# Fitting a nanobody to the loops and short helices of an ACT domain protein

How do you grip a surface where small greasy groups sit among charges and exposed backbone? This site on an ACT domain-containing protein from Opitutae mixes prolines and valines with polar loops and short helical turns. A binder has to cover the nonpolar patches without stranding the polar groups beside them.

The target sequence: MPLVIQLLPGEFAIARLPADAAIPDWARSTVFSATTRTTDELSILCPAVQIPPAVKHEAGWRLFKLRGPFNFTETGILSSVLDPLAFSRISILAHSTFDTDYVLVKQAQVEDAVRTLRNAEHTVERLT

The starting design, a 112-residue nanobody: EVQLVESGGGLVQAGGSLRLSCVASGITNPFIFAAWYRQPPGNERDWVATILDELTDYADSVKGRFTVSRDNAKNTLYLQMNSLEPEDTATYYCWDPINKIWGQGTLVTVSS

This is the structural model for those sequences.
Amino acid sequence: MPLVIQLLPGEFAIARLPADAAIPDWARSTVFSATTRTTDELSILCPAVQIPPAVKHEAGWRLFKLRGPFNFTETGILSSVLDPLAFSRISILAHSTFDTDYVLVKQAQVEDAVRTLRNAEHTVERLT
Amino acid sequence: EVQLVESGGGLVQAGGSLRLSCVASGITNPFIFAAWYRQPPGNERDWVATILDELTDYADSVKGRFTVSRDNAKNTLYLQMNSLEPEDTATYYCWDPINKIWGQGTLVTVSS
Repeated sequence: MPLVIQLLPGEFAIARLPADAAIPDWARSTVFSATTRTTDELSILCPAVQIPPAVKHEAGWRLFKLRGPFNFTETGILSSVLDPLAFSRISILAHSTFDTDYVLVKQAQVEDAVRTLRNAEHTVERLT
Repeated sequence: EVQLVESGGGLVQAGGSLRLSCVASGITNPFIFAAWYRQPPGNERDWVATILDELTDYADSVKGRFTVSRDNAKNTLYLQMNSLEPEDTATYYCWDPINKIWGQGTLVTVSS
């Protein structure tokens, strides 16, 4: 149940582009980037510093990585992180990958998030 | 008073090199997270390069030619530009996302 959770460097933002837009050059990162295309939008999560000011986005997110990999048959991994944060009323974004999960919290709530996760018996490392 | 001041721009022939500097004043721990942007004549500002702590990323058009770095002791962010092309002609800006401050810009003109 206890996880190792890593706070990654940088402020992230989630940007919205039209569903048929080409993936822009700025939607890249050696730390983390994600693009999700639906019939309604092209959604991009990447370092906020890279998003041009004119692009519609919500900034101020900090990125926690659950140190995986996890077996797909394992249950309760992400909820063991999200439930304590919800109890402390910390707003989140979540993003799952093949190996693991990522959780984002607003910059203003990062210190509360770290304390909350440690009180829930998780190890939190800062990679900056 | 928080200020960013770019310098090092000028006129250079294609194939040449320039190093841009951005000096911060009135800020503690500048350029841990920072970026360079450029604005070609008559166009919007385009992202060029990012520094996130010790990690860097670059736009495809400059990758392999430009290098971003910083010197914490001098509160300075650098952009080394090699193998310059006429398409690199622009006003270059440094951007501090923490304080939400742009520099005034430094003009780079690359002649063929």

All structures and binding changes here come from computation, not experiment. Numbering runs sequentially along each chain and follows no antibody scheme. Substitutions are always in the nanobody, and each mutant is built from and compared with the current lead, initially the starting design.

## 1. What do Asp57Asn and Pro97Asn do together?

Result: Predicted affinity decreases. In the lead, Asp57 in CDR2 lies against target Ser29 and Thr30 and hydrogen-bonds to the Thr30 backbone, while Pro97 in CDR3 rests on target Val49. The mutant has no reliable binding pose, and neither substitution can be blamed individually.

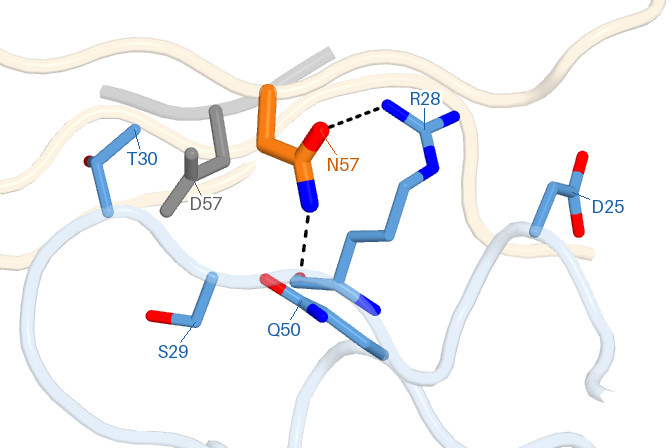
Asp57Asn near target Ser29 and Thr30, with the old side chain gray, the new one orange and target residues blue. Only one of the repeated predictions is pictured each time, with dashes for its possible hydrogen bonds; the text counts only contacts that most of the models share.

## 2. What does Thr50Ser do in CDR2?

Result: Predicted affinity is essentially unchanged, so the lead stays. Serine keeps threonine's hydrogen bond to target Gln50 but loses the packing against Val49 and Gln50. The missing methyl group appears to matter little.

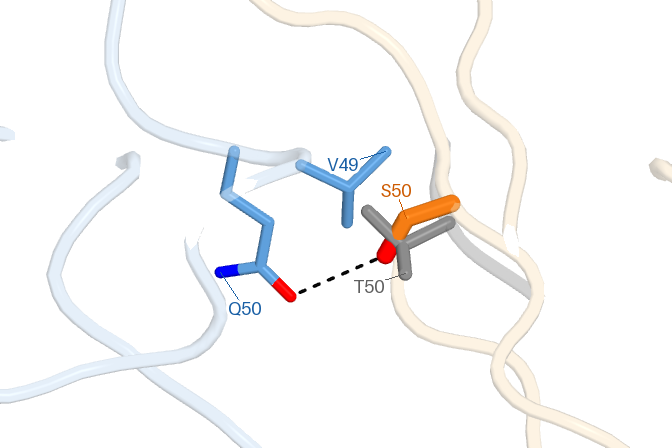
Thr50Ser beside target Val49 and Gln50.

## 3. How does Leu52Ala in CDR2 fare?

Result: The substitution is computed to be unfavorable. Leucine leans on target Pro47, a strand residue, and with alanine the complex becomes uncertain. A lone methyl is probably too short to cover this nonpolar spot.

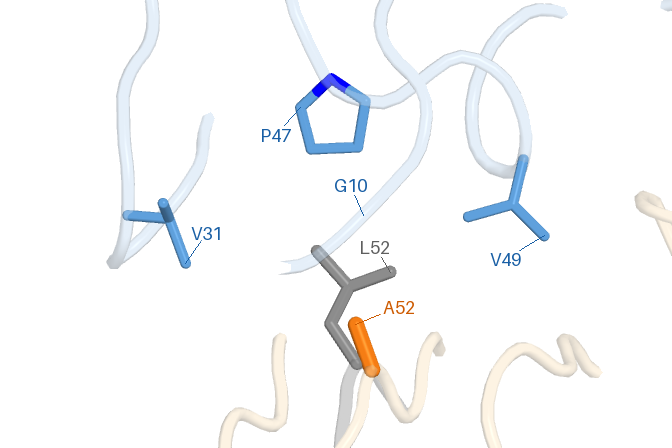
Leu52Ala with target Gly10, Val31, Pro47 and Val49.

## 4. What happens with Asp57Tyr?

Result: Predicted affinity falls. Aspartate's contacts with target Ser29 and Thr30 give way to no well-defined arrangement. A long aromatic side chain is unlikely to reproduce the backbone hydrogen bond of a short carboxylate.

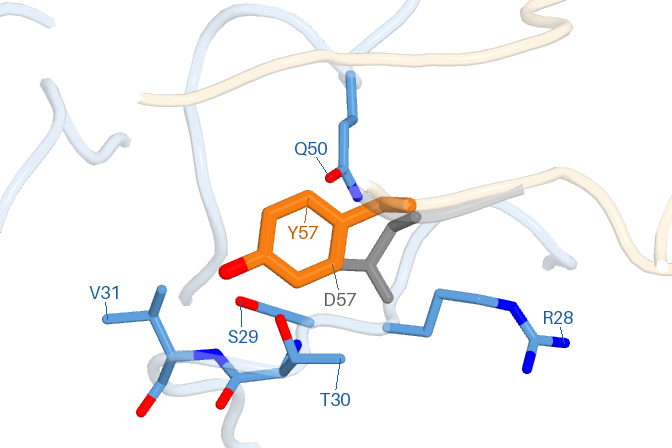
Asp57Tyr beside the target loop from Arg28 to Val31.

## 5. How do Pro97Asn and Lys100Gly combine in CDR3?

Result: This pair is computed to be unfavorable. Pro97 touches target Val49, whereas Lys100 has no steady partner, and the mutant cannot be placed with confidence. Removing a proline and adding a glycine may loosen the loop, though their effects are not separated.

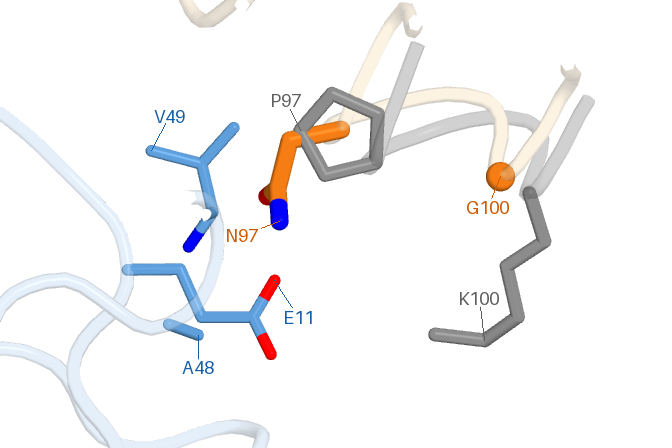
Pro97Asn and Lys100Gly with target Glu11, Ala48 and Val49.

## 6. What about Asp57Tyr with Tyr58Arg?

Result: Predicted affinity decreases, and no dependable pose emerges. Tyr58 in CDR2 only grazes target Arg28, so an arginine here could bring like charges together. But Asp57Tyr is already unfavorable alone, leaving the arginine's role unclear.

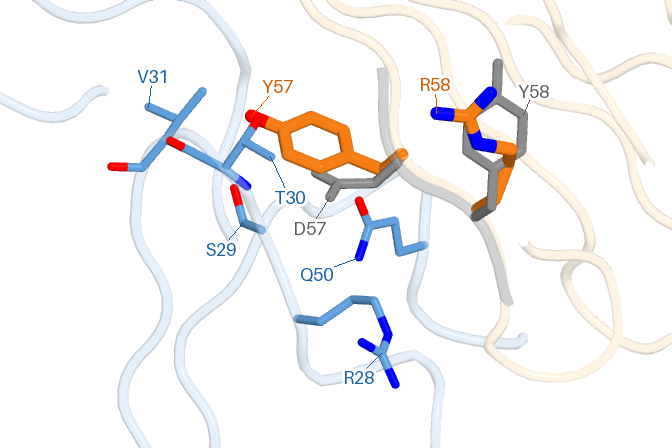
Asp57Tyr and Tyr58Arg near target Arg28, Ser29 and Thr30.

## 7. What is the effect of Asp57Thr?

Result: The change is computed to be unfavorable, with the binder's position unresolved. Threonine is small and polar, but its neutral hydroxyl may be a poor stand-in for aspartate at the target's Thr30 backbone.

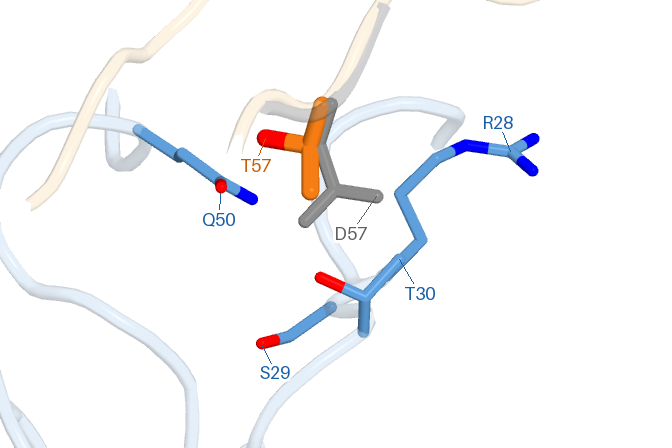
Asp57Thr near target Arg28, Ser29 and Thr30.

## 8. What do Phe33Tyr and Ala34Trp do in CDR1?

Result: Together they lower predicted affinity. Phe33 covers target Pro9 and Gly10, and Ala34 just brushes Val49. No convincing complex is modelled for the mutant. Either the added hydroxyl or the much bulkier tryptophan could be responsible.

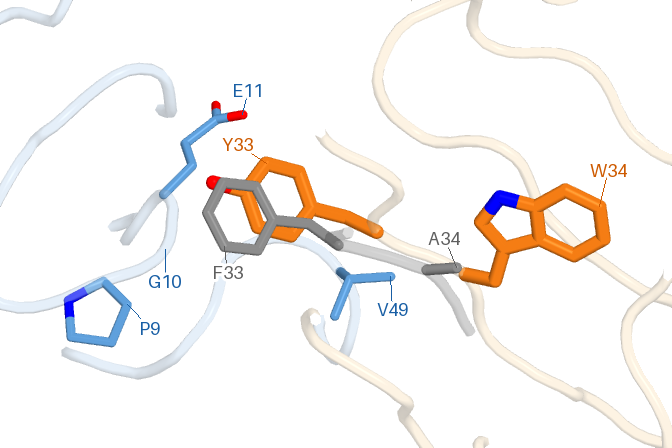
Phe33Tyr and Ala34Trp with target Pro9, Gly10, Glu11 and Val49.

## 9. How does Asp57Lys fare?

Result: Predicted affinity drops, and the pose is again uncertain. Lysine reverses the charge and cannot accept a hydrogen bond from the target's Thr30 backbone. Every replacement tried here removes the carboxylate, which suggests that this group suits the loop.

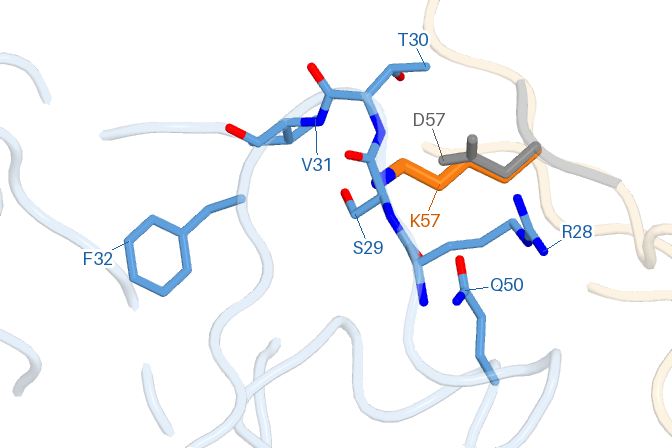
Asp57Lys beside the target loop from Arg28 to Phe32.

## 10. What does Thr50Glu do?

Result: It is computed to be unfavorable. Threonine sits against target Val49 and Gln50, while the glutamate mutant finds no settled fit. Since serine is tolerated, the added length or a partly buried charge is the likely problem.

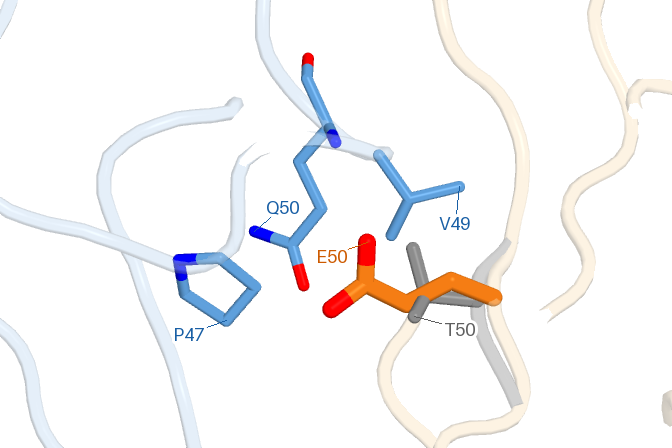
Thr50Glu with target Pro47, Val49 and Gln50.

## 11. What happens with Tyr58Trp and Ala59Asn in CDR2?

Result: Predicted affinity decreases. The original residues make only glancing contact with target Arg28 and Asp25, respectively, yet the mutant lacks a trustworthy pose. Such light contacts do not explain the loss.

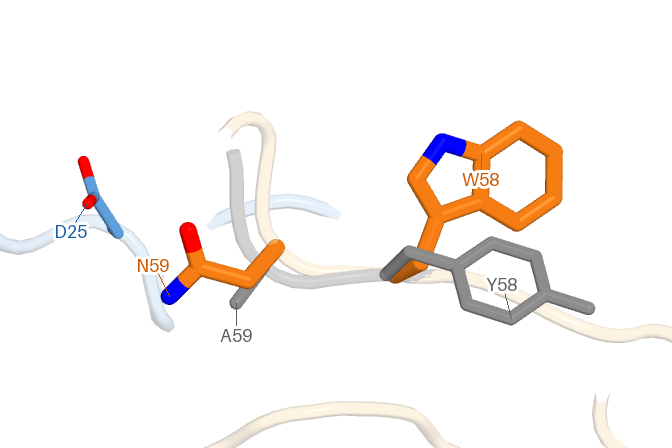
Tyr58Trp and Ala59Asn near target Asp25.

## 12. How do Leu55Val and Pro97Asn combine?

Result: Predicted affinity increases greatly, and this mutant becomes the current lead. In CDR2, Leu55 only skims target Pro9, Thr30 and Val31, whereas the shorter valine settles against Val31. Asn97 keeps proline's contact with target Val49 and adds a hydrogen bond to Glu11, something proline has no donor for. Elsewhere, binder Ala35 loses touch with target Val49, and binder Trp47 with target Arg28.

Both new contacts plausibly help, but neither substitution is tested alone. Pro97Asn also appears in two unfavorable mutants, so its companions seem to matter.

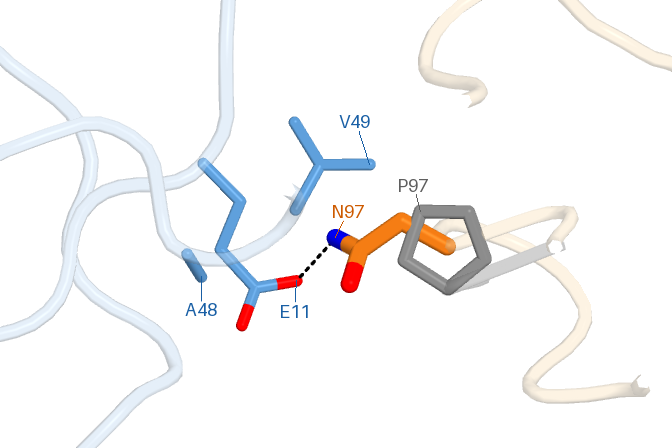
Pro97Asn with target Glu11, Ala48 and Val49.

## 13. What does Pro30Ile do in CDR1?

Result: The substitution is computed to be favorable and joins the lead. Neither proline nor isoleucine touches the target steadily, so contacts offer no explanation. An indirect effect on the shape of CDR1 is possible.

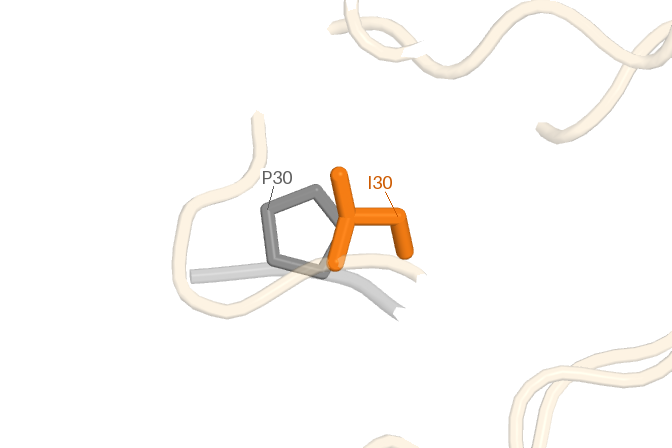
Pro30Ile, with no target residue close enough to be drawn.

## 14. What is the effect of Val55Trp?

Result: Predicted affinity decreases sharply. Valine nestles against target Val31, but with tryptophan no clear binding mode remains. The double ring probably needs more room than this loop allows.

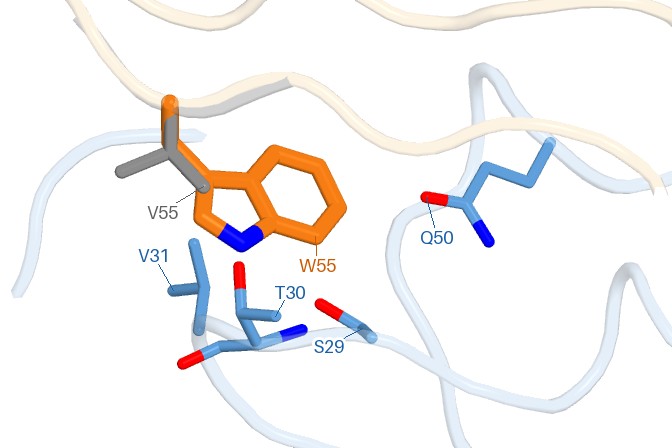
Val55Trp near target Ser29, Thr30 and Val31.

## 15. How does Leu52Phe fare?

Result: Predicted affinity increases, giving a new lead. Leucine by now touches target Val31 and Pro47. Phenylalanine keeps both and also reaches Pro9, Gly10 and Phe12, while binder Val55 gains contact with target Thr30. The ring appears to fill a nonpolar patch that leucine covers partly and alanine would leave open.

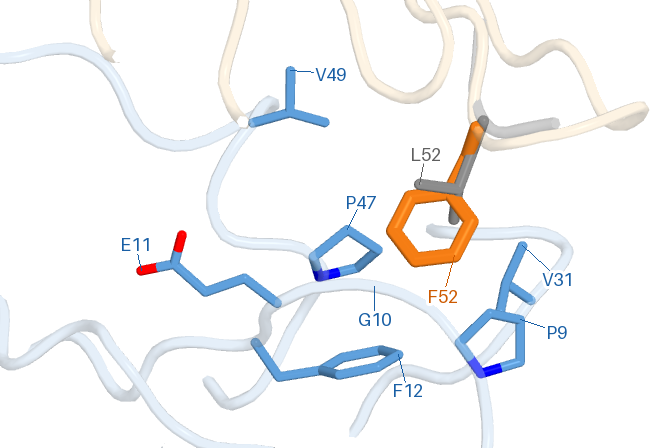
Leu52Phe among target Pro9, Gly10, Phe12, Val31 and Pro47.

## 16. What happens with Phe33Leu?

Result: This is computed to be strongly unfavorable. Leucine touches target Val49 but gives up phenylalanine's hold on Pro9 and Gly10, and binder Val55 loses target Thr30. A flat ring likely covers a proline-glycine stretch better than a branched chain does.

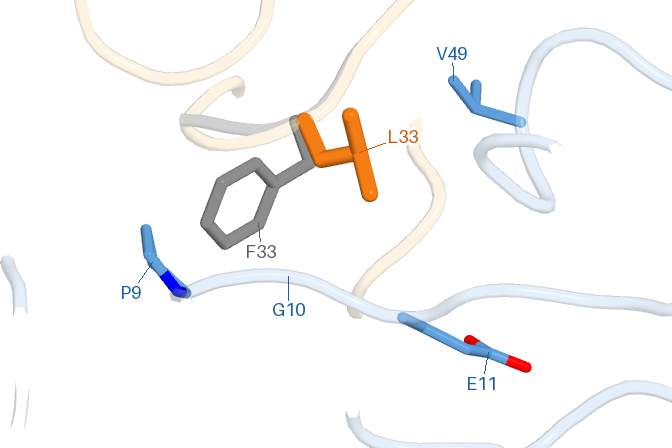
Phe33Leu with target Pro9, Gly10 and Val49.

## 17. What do Thr50Lys and Phe52Trp do together?

Result: Predicted affinity falls steeply, and no credible pose is found. In the lead, Thr50 lies against target Val49 and Gln50, and Phe52 is surrounded by nonpolar target residues. A long charged chain or an oversized ring could disrupt that fit, and this pair cannot tell us which.

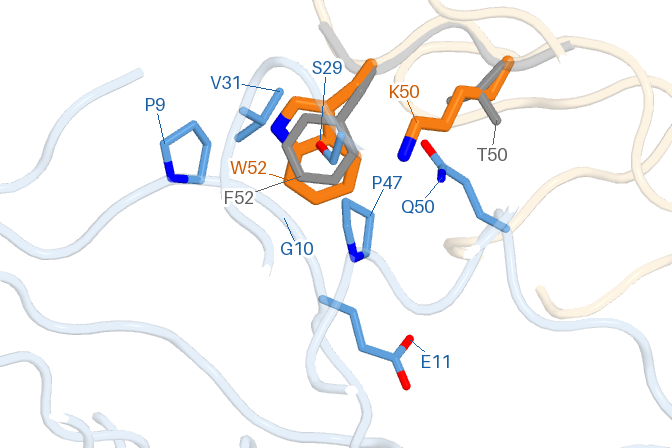
Thr50Lys and Phe52Trp with target Pro9, Gly10, Val31, Pro47 and Gln50.

## What this target wants from a binder

The best design is mutant 15, carrying Pro30Ile, Leu52Phe, Leu55Val and Pro97Asn. Its interface is confidently modelled, and its predicted affinity is far higher than the starting design's.

Its sequence: EVQLVESGGGLVQAGGSLRLSCVASGITNIFIFAAWYRQPPGNERDWVATIFDEVTDYADSVKGRFTVSRDNAKNTLYLQMNSLEPEDTATYYCWDNINKIWGQGTLVTVSS

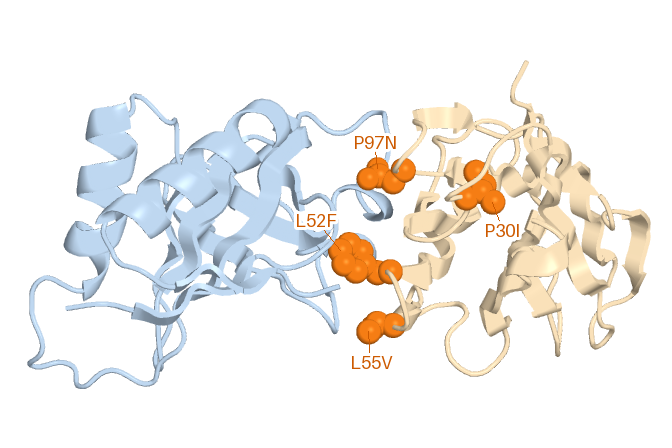
The final complex, with the target pale blue, the binder pale orange and side chains that differ from the start as orange spheres.

The predictions favor two aromatic rings over the target's Pro9 and Gly10: Phe33, and Phe52, which also reaches Phe12, Val31 and Pro47. Around them they favor compact residues, with valine at binder position 55 against target Val31 and threonine or serine at 50 beside target Gln50. Isoleucine is preferred to proline at binder position 30, for reasons unclear.

On the polar side, the predictions favor keeping Asp57 at the target's Thr30 backbone. In the final model, Asn97 hydrogen-bonds to target Glu11, and Lys100 forms a salt bridge with it.

The framework contributes too, though no mutant tests it. Tyr37 hydrogen-bonds to the target backbone from Val49 to Ile51, Trp47 lies on target Asp25, Trp26 and Gln50, Asp60 pairs with target Arg28, and Trp102 covers target Pro53.

In the binder, the predictions argue against shrinking position 52, swapping the ring at 33 for leucine, putting a long charged chain at 50, placing tryptophan at 55, or giving up the carboxylate at 57.